Client: My target is dihydrofolate reductase from Actinomycetes. Where does my 70-residue minibinder sit on it?

Target sequence: MTEIGLVWAEARGGVIGSDGGMPWHVPEDLAHFRAVTGSSDVVMGRRTWESLPPRFRPLPGRRNIVVTGTDTWSAEGAERATSFDDALSRAESDTVWVIGGGRLYADAIHRADVVELTRLDVAVEGDTFAPSIEGWRRDAVDPAEEWHTSRTGIRYRFETYRRRED

Starting binder: HELTKEEVKEKAAKLLEMFVDELEKTGDYEKAFKKIQNTKPFKENKKVRNLFRMNLYLFFLYYKDAKVKQ

In silico complex, binder last:
Amino acid sequence: MTEIGLVWAEARGGVIGSDGGMPWHVPEDLAHFRAVTGSSDVVMGRRTWESLPPRFRPLPGRRNIVVTGTDTWSAEGAERATSFDDALSRAESDTVWVIGGGRLYADAIHRADVVELTRLDVAVEGDTFAPSIEGWRRDAVDPAEEWHTSRTGIRYRFETYRRRED
Amino acid sequence: HELTKEEVKEKAAKLLEMFVDELEKTGDYEKAFKKIQNTKPFKENKKVRNLFRMNLYLFFLYYKDAKVKQ
């Protein structure tokens, strides 16, 4: 019943991160991330949550659902989920969005119904990569032809993927 | 020499704090981001700016203040 979505931006070669950070700046994609997730529950991995400085944890405005298998982990303001399945059981929205990082994407992709992918036409070095979506159907692309150009100069487009087998 | 993980986090935290303060004062994302771009830690350290950029995504996912224009 609950729809499971993954949302990420990737550079050429599937790069989604470098040294725990993001090696590009595309303000239009920040707006897109917000629009895609809307008021839905979001789920993140422990490392992603801990990337924030302590004074910005917990983030206001949404539940902080954090996936970690570490039994002894707890943090004020975070809802610990022991696994991705546990995170799904805690979610209360019609669609649940996975927002990273790479390990959580790799685990969650096997259960996902939809991927909202921002494709960035830029080459950057990175150490974290998007999961394979080989065999998925691209249901939508924005713009329909060519690319948007960010005010930072990076070309990008938004792509929606769904499973062919479903 | 090279910044430690803790030093990177400390510097990125300072940048996020500065960004949020400027954003709240002006309501202007570009002005706030330019202020960060002009800082020494942002200019000089790739790990600091990459972590700051990740922190921005997380901050905006949760931040519901409608005054901010993209």

Consultant: Its fourth helix lies in a largely hydrophobic site lined by target M22, L30, F33 and L52, with charged D29 and R34 alongside. Binder helix 1 covers target P53, R55 and F56, while helix 2 meets target H25, P27 and R151. Every verdict on binding, like every structure here, comes from a computed prediction of the interface rather than a measurement. Each design is compared with the template, meaning the best design so far.

Client: Binder E30, in helix 2, forms a salt bridge with target R151. What does E30D do?

Consultant: It is predicted to be beneficial, and this design becomes the template. Aspartate keeps the salt bridge. Its shorter side chain may hold the charge in place with less flexibility to lose, though the contacts themselves show no difference.

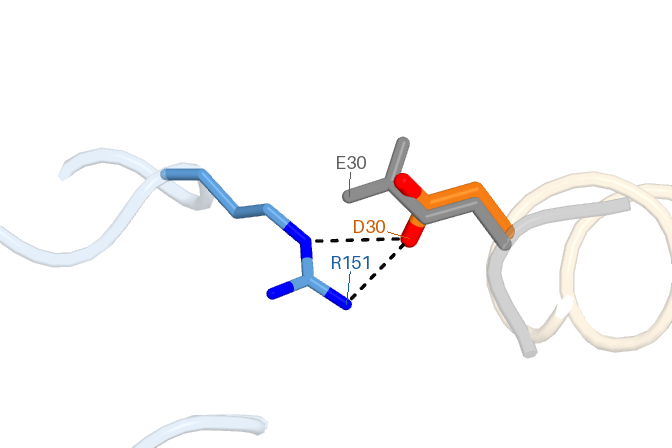
E30D beside target R151, with the old side chain in gray, the new one in orange and target residues in blue. In every panel, a dashed line is a polar contact in that particular model; some don't hold up in repeat predictions, and the text doesn't count them.

Client: In helix 1, binder E17 touches target F56 and pairs with R55. What if E17K reverses its charge?

Consultant: The predicted effect is neutral, so the template stays. Lysine still lies against R55, but like charges replace the salt bridge and the F56 contact goes. That bridge probably contributes little.

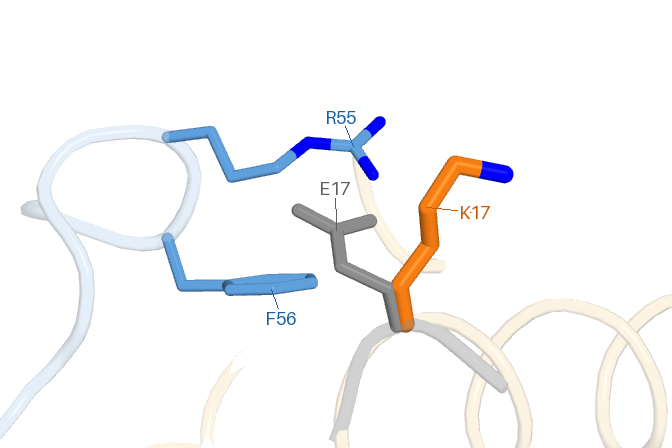
E17K with target R55 and F56.

Client: Further along that helix, V20 rests on target F56. How does V20A fare?

Consultant: It is expected to enhance affinity and is carried forward. Alanine still reaches F56, and binder D21 gains a salt bridge with target R55, although binder R53 loses contact with target M22. The smaller side chain may let helix 1 settle more favorably.

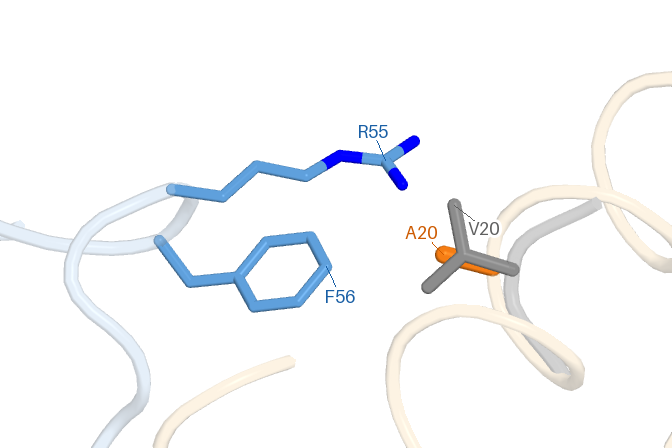
V20A with target R55 and F56.

Client: Binder N55, in helix 4, only grazes target S51 and L52. What about N55M?

Consultant: No change in affinity is expected, and asparagine stays. Methionine brushes target S51, L52 and P53, while binder K9 gains a hydrogen bond to the backbone of target E50. The longer side chain apparently finds no snug fit.

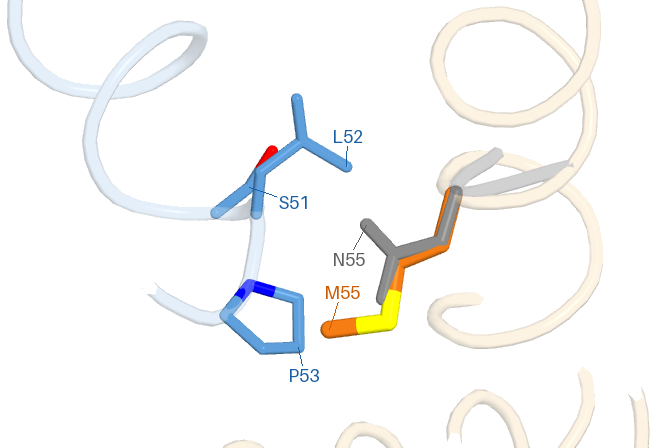
N55M near target S51, L52 and P53.

Client: The binder's own F33, in helix 2, sits against target H25. Does F33Y matter?

Consultant: It is predicted to be neutral and is not kept. Tyrosine makes the same contact, suggesting that its hydroxyl adds nothing useful.

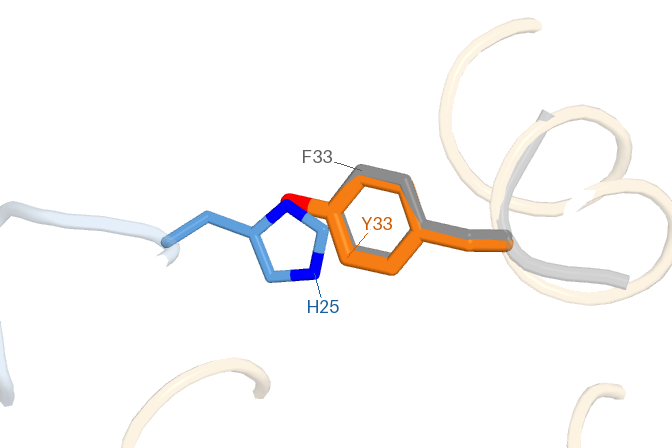
Binder F33Y beside target H25.

Client: Back at binder N55, with its light touch on target S51 and L52, what does N55L give?

Consultant: A design about as likely to bind as the template, by the model, so N55 remains. Leucine fits more closely against both residues, and the contacts do not explain why that brings no advantage.

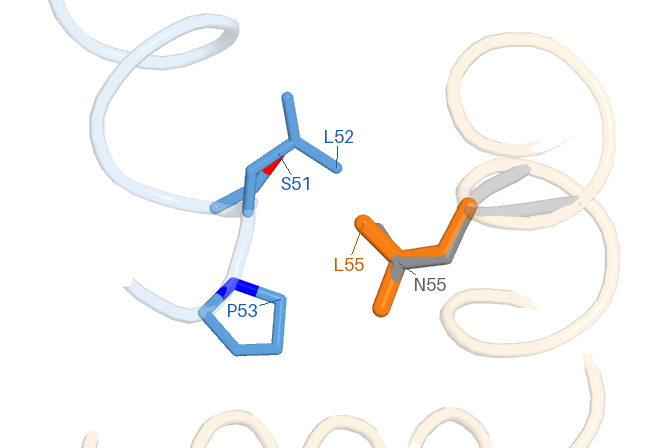
N55L near target S51, L52 and P53.

Client: K69, in the binder's tail loop, makes only glancing contact with target R151. And K69L?

Consultant: This design is expected to be a stronger binder and becomes the template. Leucine settles onto target L30 and A31. Target R34 also gains hydrogen bonds with the backbones of binder F60 and K64, plus contact with binder A66. A hydrophobic anchor plausibly steadies the whole tail against this target helix.

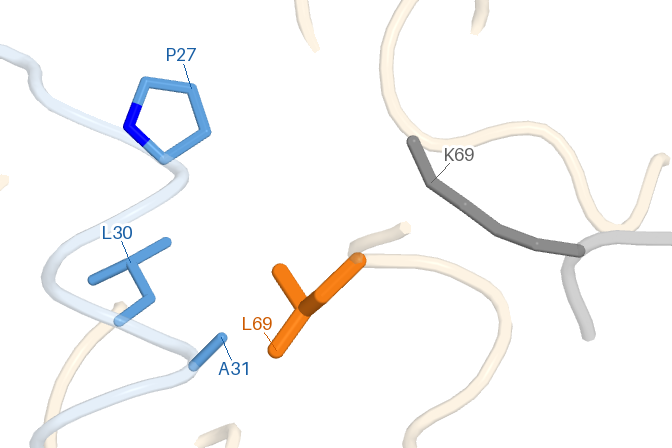
K69L with target P27, L30 and A31, the old binder overlaid on the new pose.

Client: Binder E17 now leans on target R55 and F56 without a salt bridge. What happens with E17S?

Consultant: The predicted effect is neutral, and E17 is retained. Serine hardly reaches either residue, so close contact from this position seems dispensable.

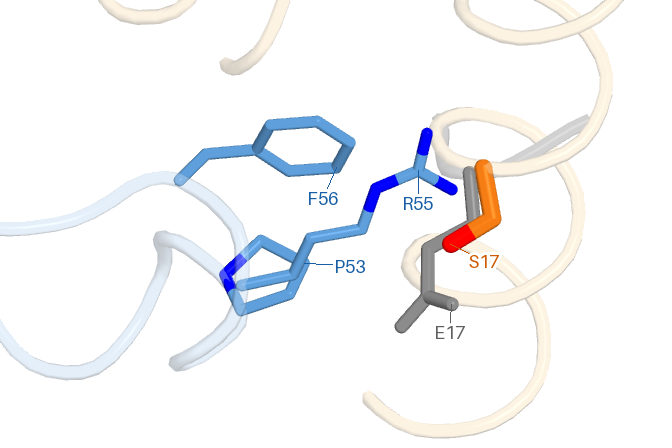
E17S with target P53, R55 and F56.

Client: And E17M, putting a hydrophobic side chain by that same target pair?

Consultant: Affinity is expected to hold steady, leaving the template as it is. Methionine lies against F56 but gives up R55. Together with lysine and serine, it suggests a position tolerant of quite different chemistry.

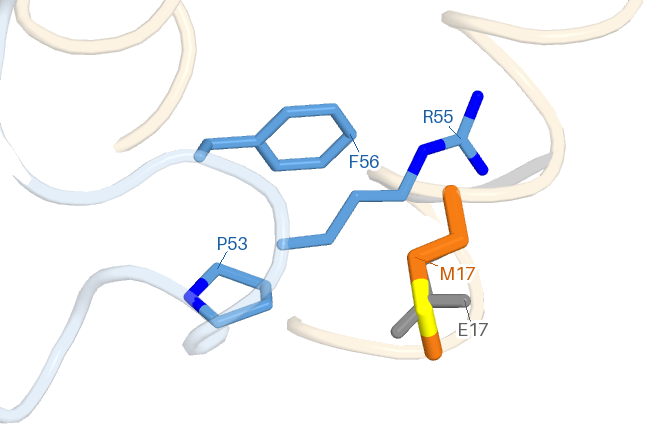
E17M with target P53, R55 and F56.

Client: Binder R53, in helix 4, contacts target W24. How does R53N compare?

Consultant: It is predicted to be neutral, so arginine stays. Asparagine touches target M22 and hydrogen bonds to the backbones of M22 and W24. Those bonds may only repay the cost of stripping water from the polar groups.

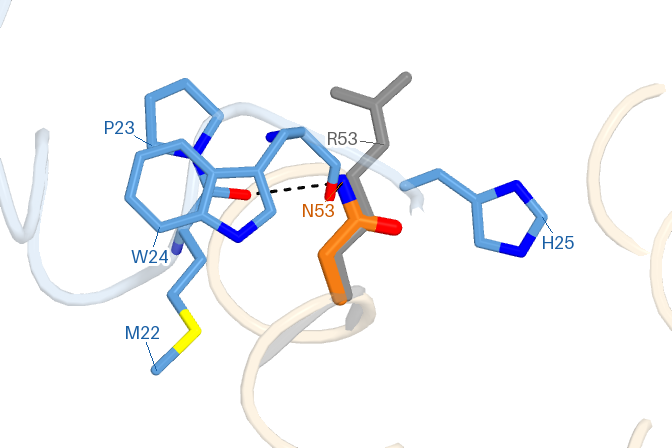
R53N beside target M22, P23, W24 and H25.

Client: What about F33W, a larger ring where binder F33 meets target H25?

Consultant: The design is neither more nor less likely to bind, by the model, and is set aside. Tryptophan still contacts only H25, so its extra surface probably goes unused.

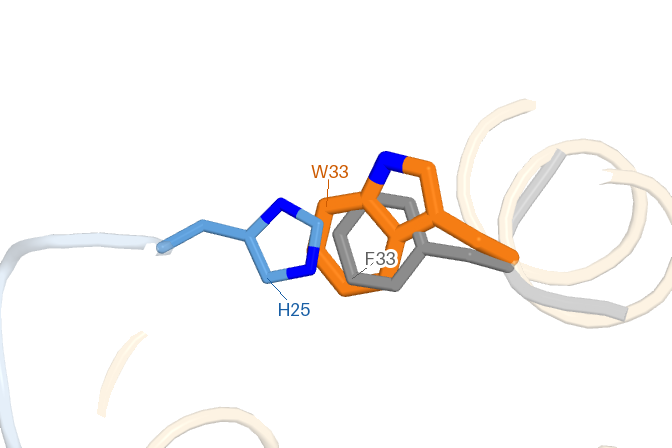
Binder F33W beside target H25.

Client: Does F33Y, at that same H25 contact, behave differently now that the template carries L69?

Consultant: Again the predicted effect is neutral, and phenylalanine remains. Tyrosine keeps the contact, while binder R53 loses its hold on target W24. All three aromatic residues seem to serve about equally here.

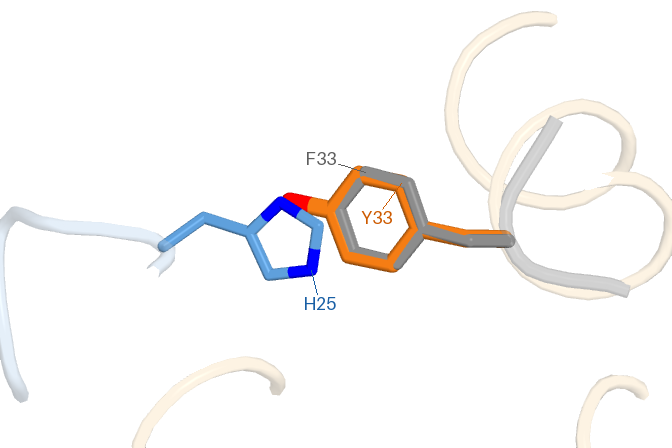
Binder F33Y in the L69 template, beside target H25.

Client: Binder D21, in helix 1, has that salt bridge to target R55. What does lengthening it with D21E do?

Consultant: It is expected to leave affinity about the same, and D21 stays. Glutamate makes no lasting contact with the target. The bridge therefore looks optional, which cautions against crediting it for the predicted benefit of V20A.

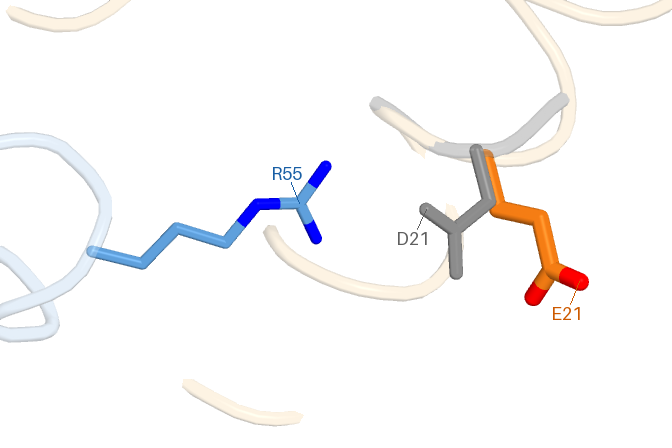
D21E with target R55.

Client: Binder K47, in helix 4, lies against target D19. What if K47Q removes its charge?

Consultant: That is predicted to be neutral and is not adopted. Glutamine keeps the D19 contact, binder N50 gains a hydrogen bond to the backbone of target S18, and binder K5 is no longer close to the like-charged target R47. The positive charge at position 47 seems unnecessary.

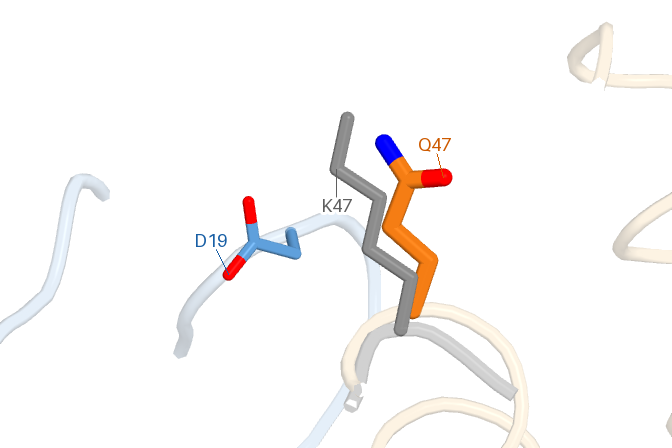
K47Q beside target D19.

Client: In the binder's tail, A66 touches target R34. How does A66E do?

Consultant: The design is expected to bind about as well as the template, which keeps alanine. Glutamate preserves the contact and adds a salt bridge with R34. On a loop, competition from water and lost flexibility may cancel that attraction.

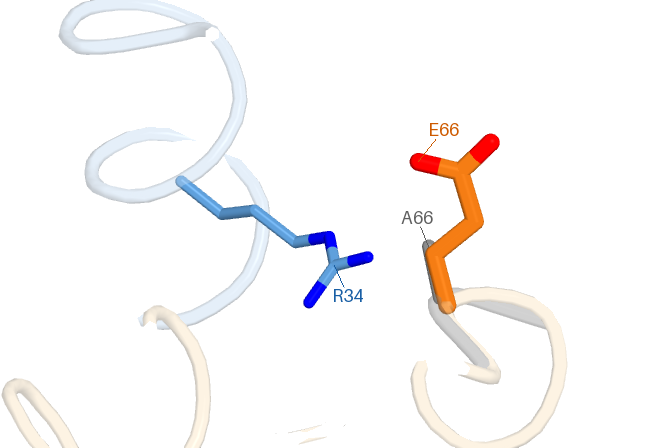
A66E beside target R34.

Client: And K47T, shortening the binder side chain that rests on target D19?

Consultant: The predicted effect is neutral, so lysine stays. Threonine only skims D19, and binder K5 again loses its proximity to target R47. As with glutamine, little seems to depend on having lysine here.

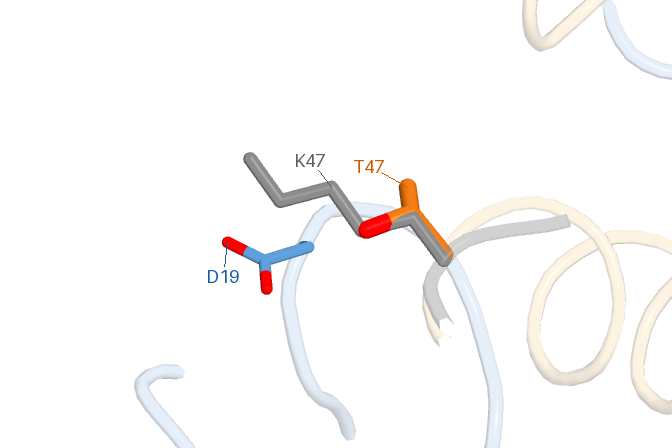
K47T beside target D19.

Client: Which design comes out best overall?

Consultant: The one carrying E30D, V20A and K69L. It is expected to be a far stronger binder than the starting design, and its interface is predicted with confidence.

Final binder: HELTKEEVKEKAAKLLEMFADELEKTGDYDKAFKKIQNTKPFKENKKVRNLFRMNLYLFFLYYKDAKVLQ

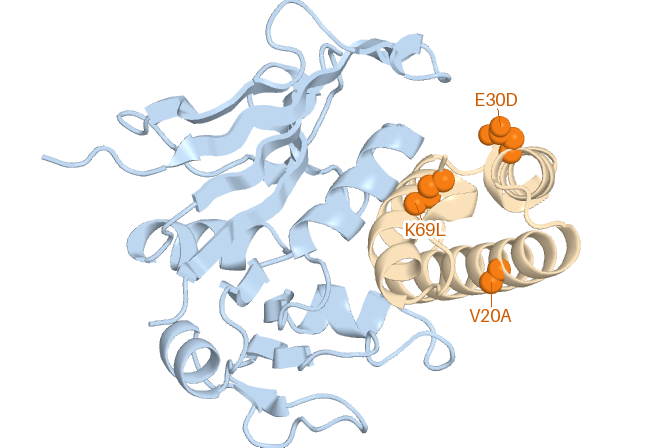
The final complex, with the target in pale blue, the binder in pale orange and the side chains from V20A, E30D and K69L as orange spheres.

Client: So what does this target want from a binder?

Consultant: In the model, helix 4 carries the interface. Binder M54, L56, L58, F60 and L61 supply hydrophobic contact across target M22, L30, F33, L52 and L59. Binder Y57 combines ring contacts with hydrogen bonds to target W24 and D29, and binder N50 pairs backbone to backbone with target M22. None of these binder positions is varied here, so their importance is inferred from the structure.

Around that core, the predictions favor a small alanine at binder position 20 against target F56, a short acidic side chain at 30 facing target R151, and a hydrophobic leucine at 69 on target L30 and A31. Phenylalanine, tyrosine and tryptophan all suit binder position 33, while positions 17, 21, 47, 53, 55 and 66 tolerate the alternatives examined.

No mutation here is predicted to be deleterious, so the side chains to avoid are simply the less favored originals: valine at 20, glutamate at 30 and lysine at 69. The predictions also argue against choosing a mutation for its added contacts alone, since closer packing at 55, new hydrogen bonds at 53 and an extra salt bridge at 66 each leave expected affinity about where it is.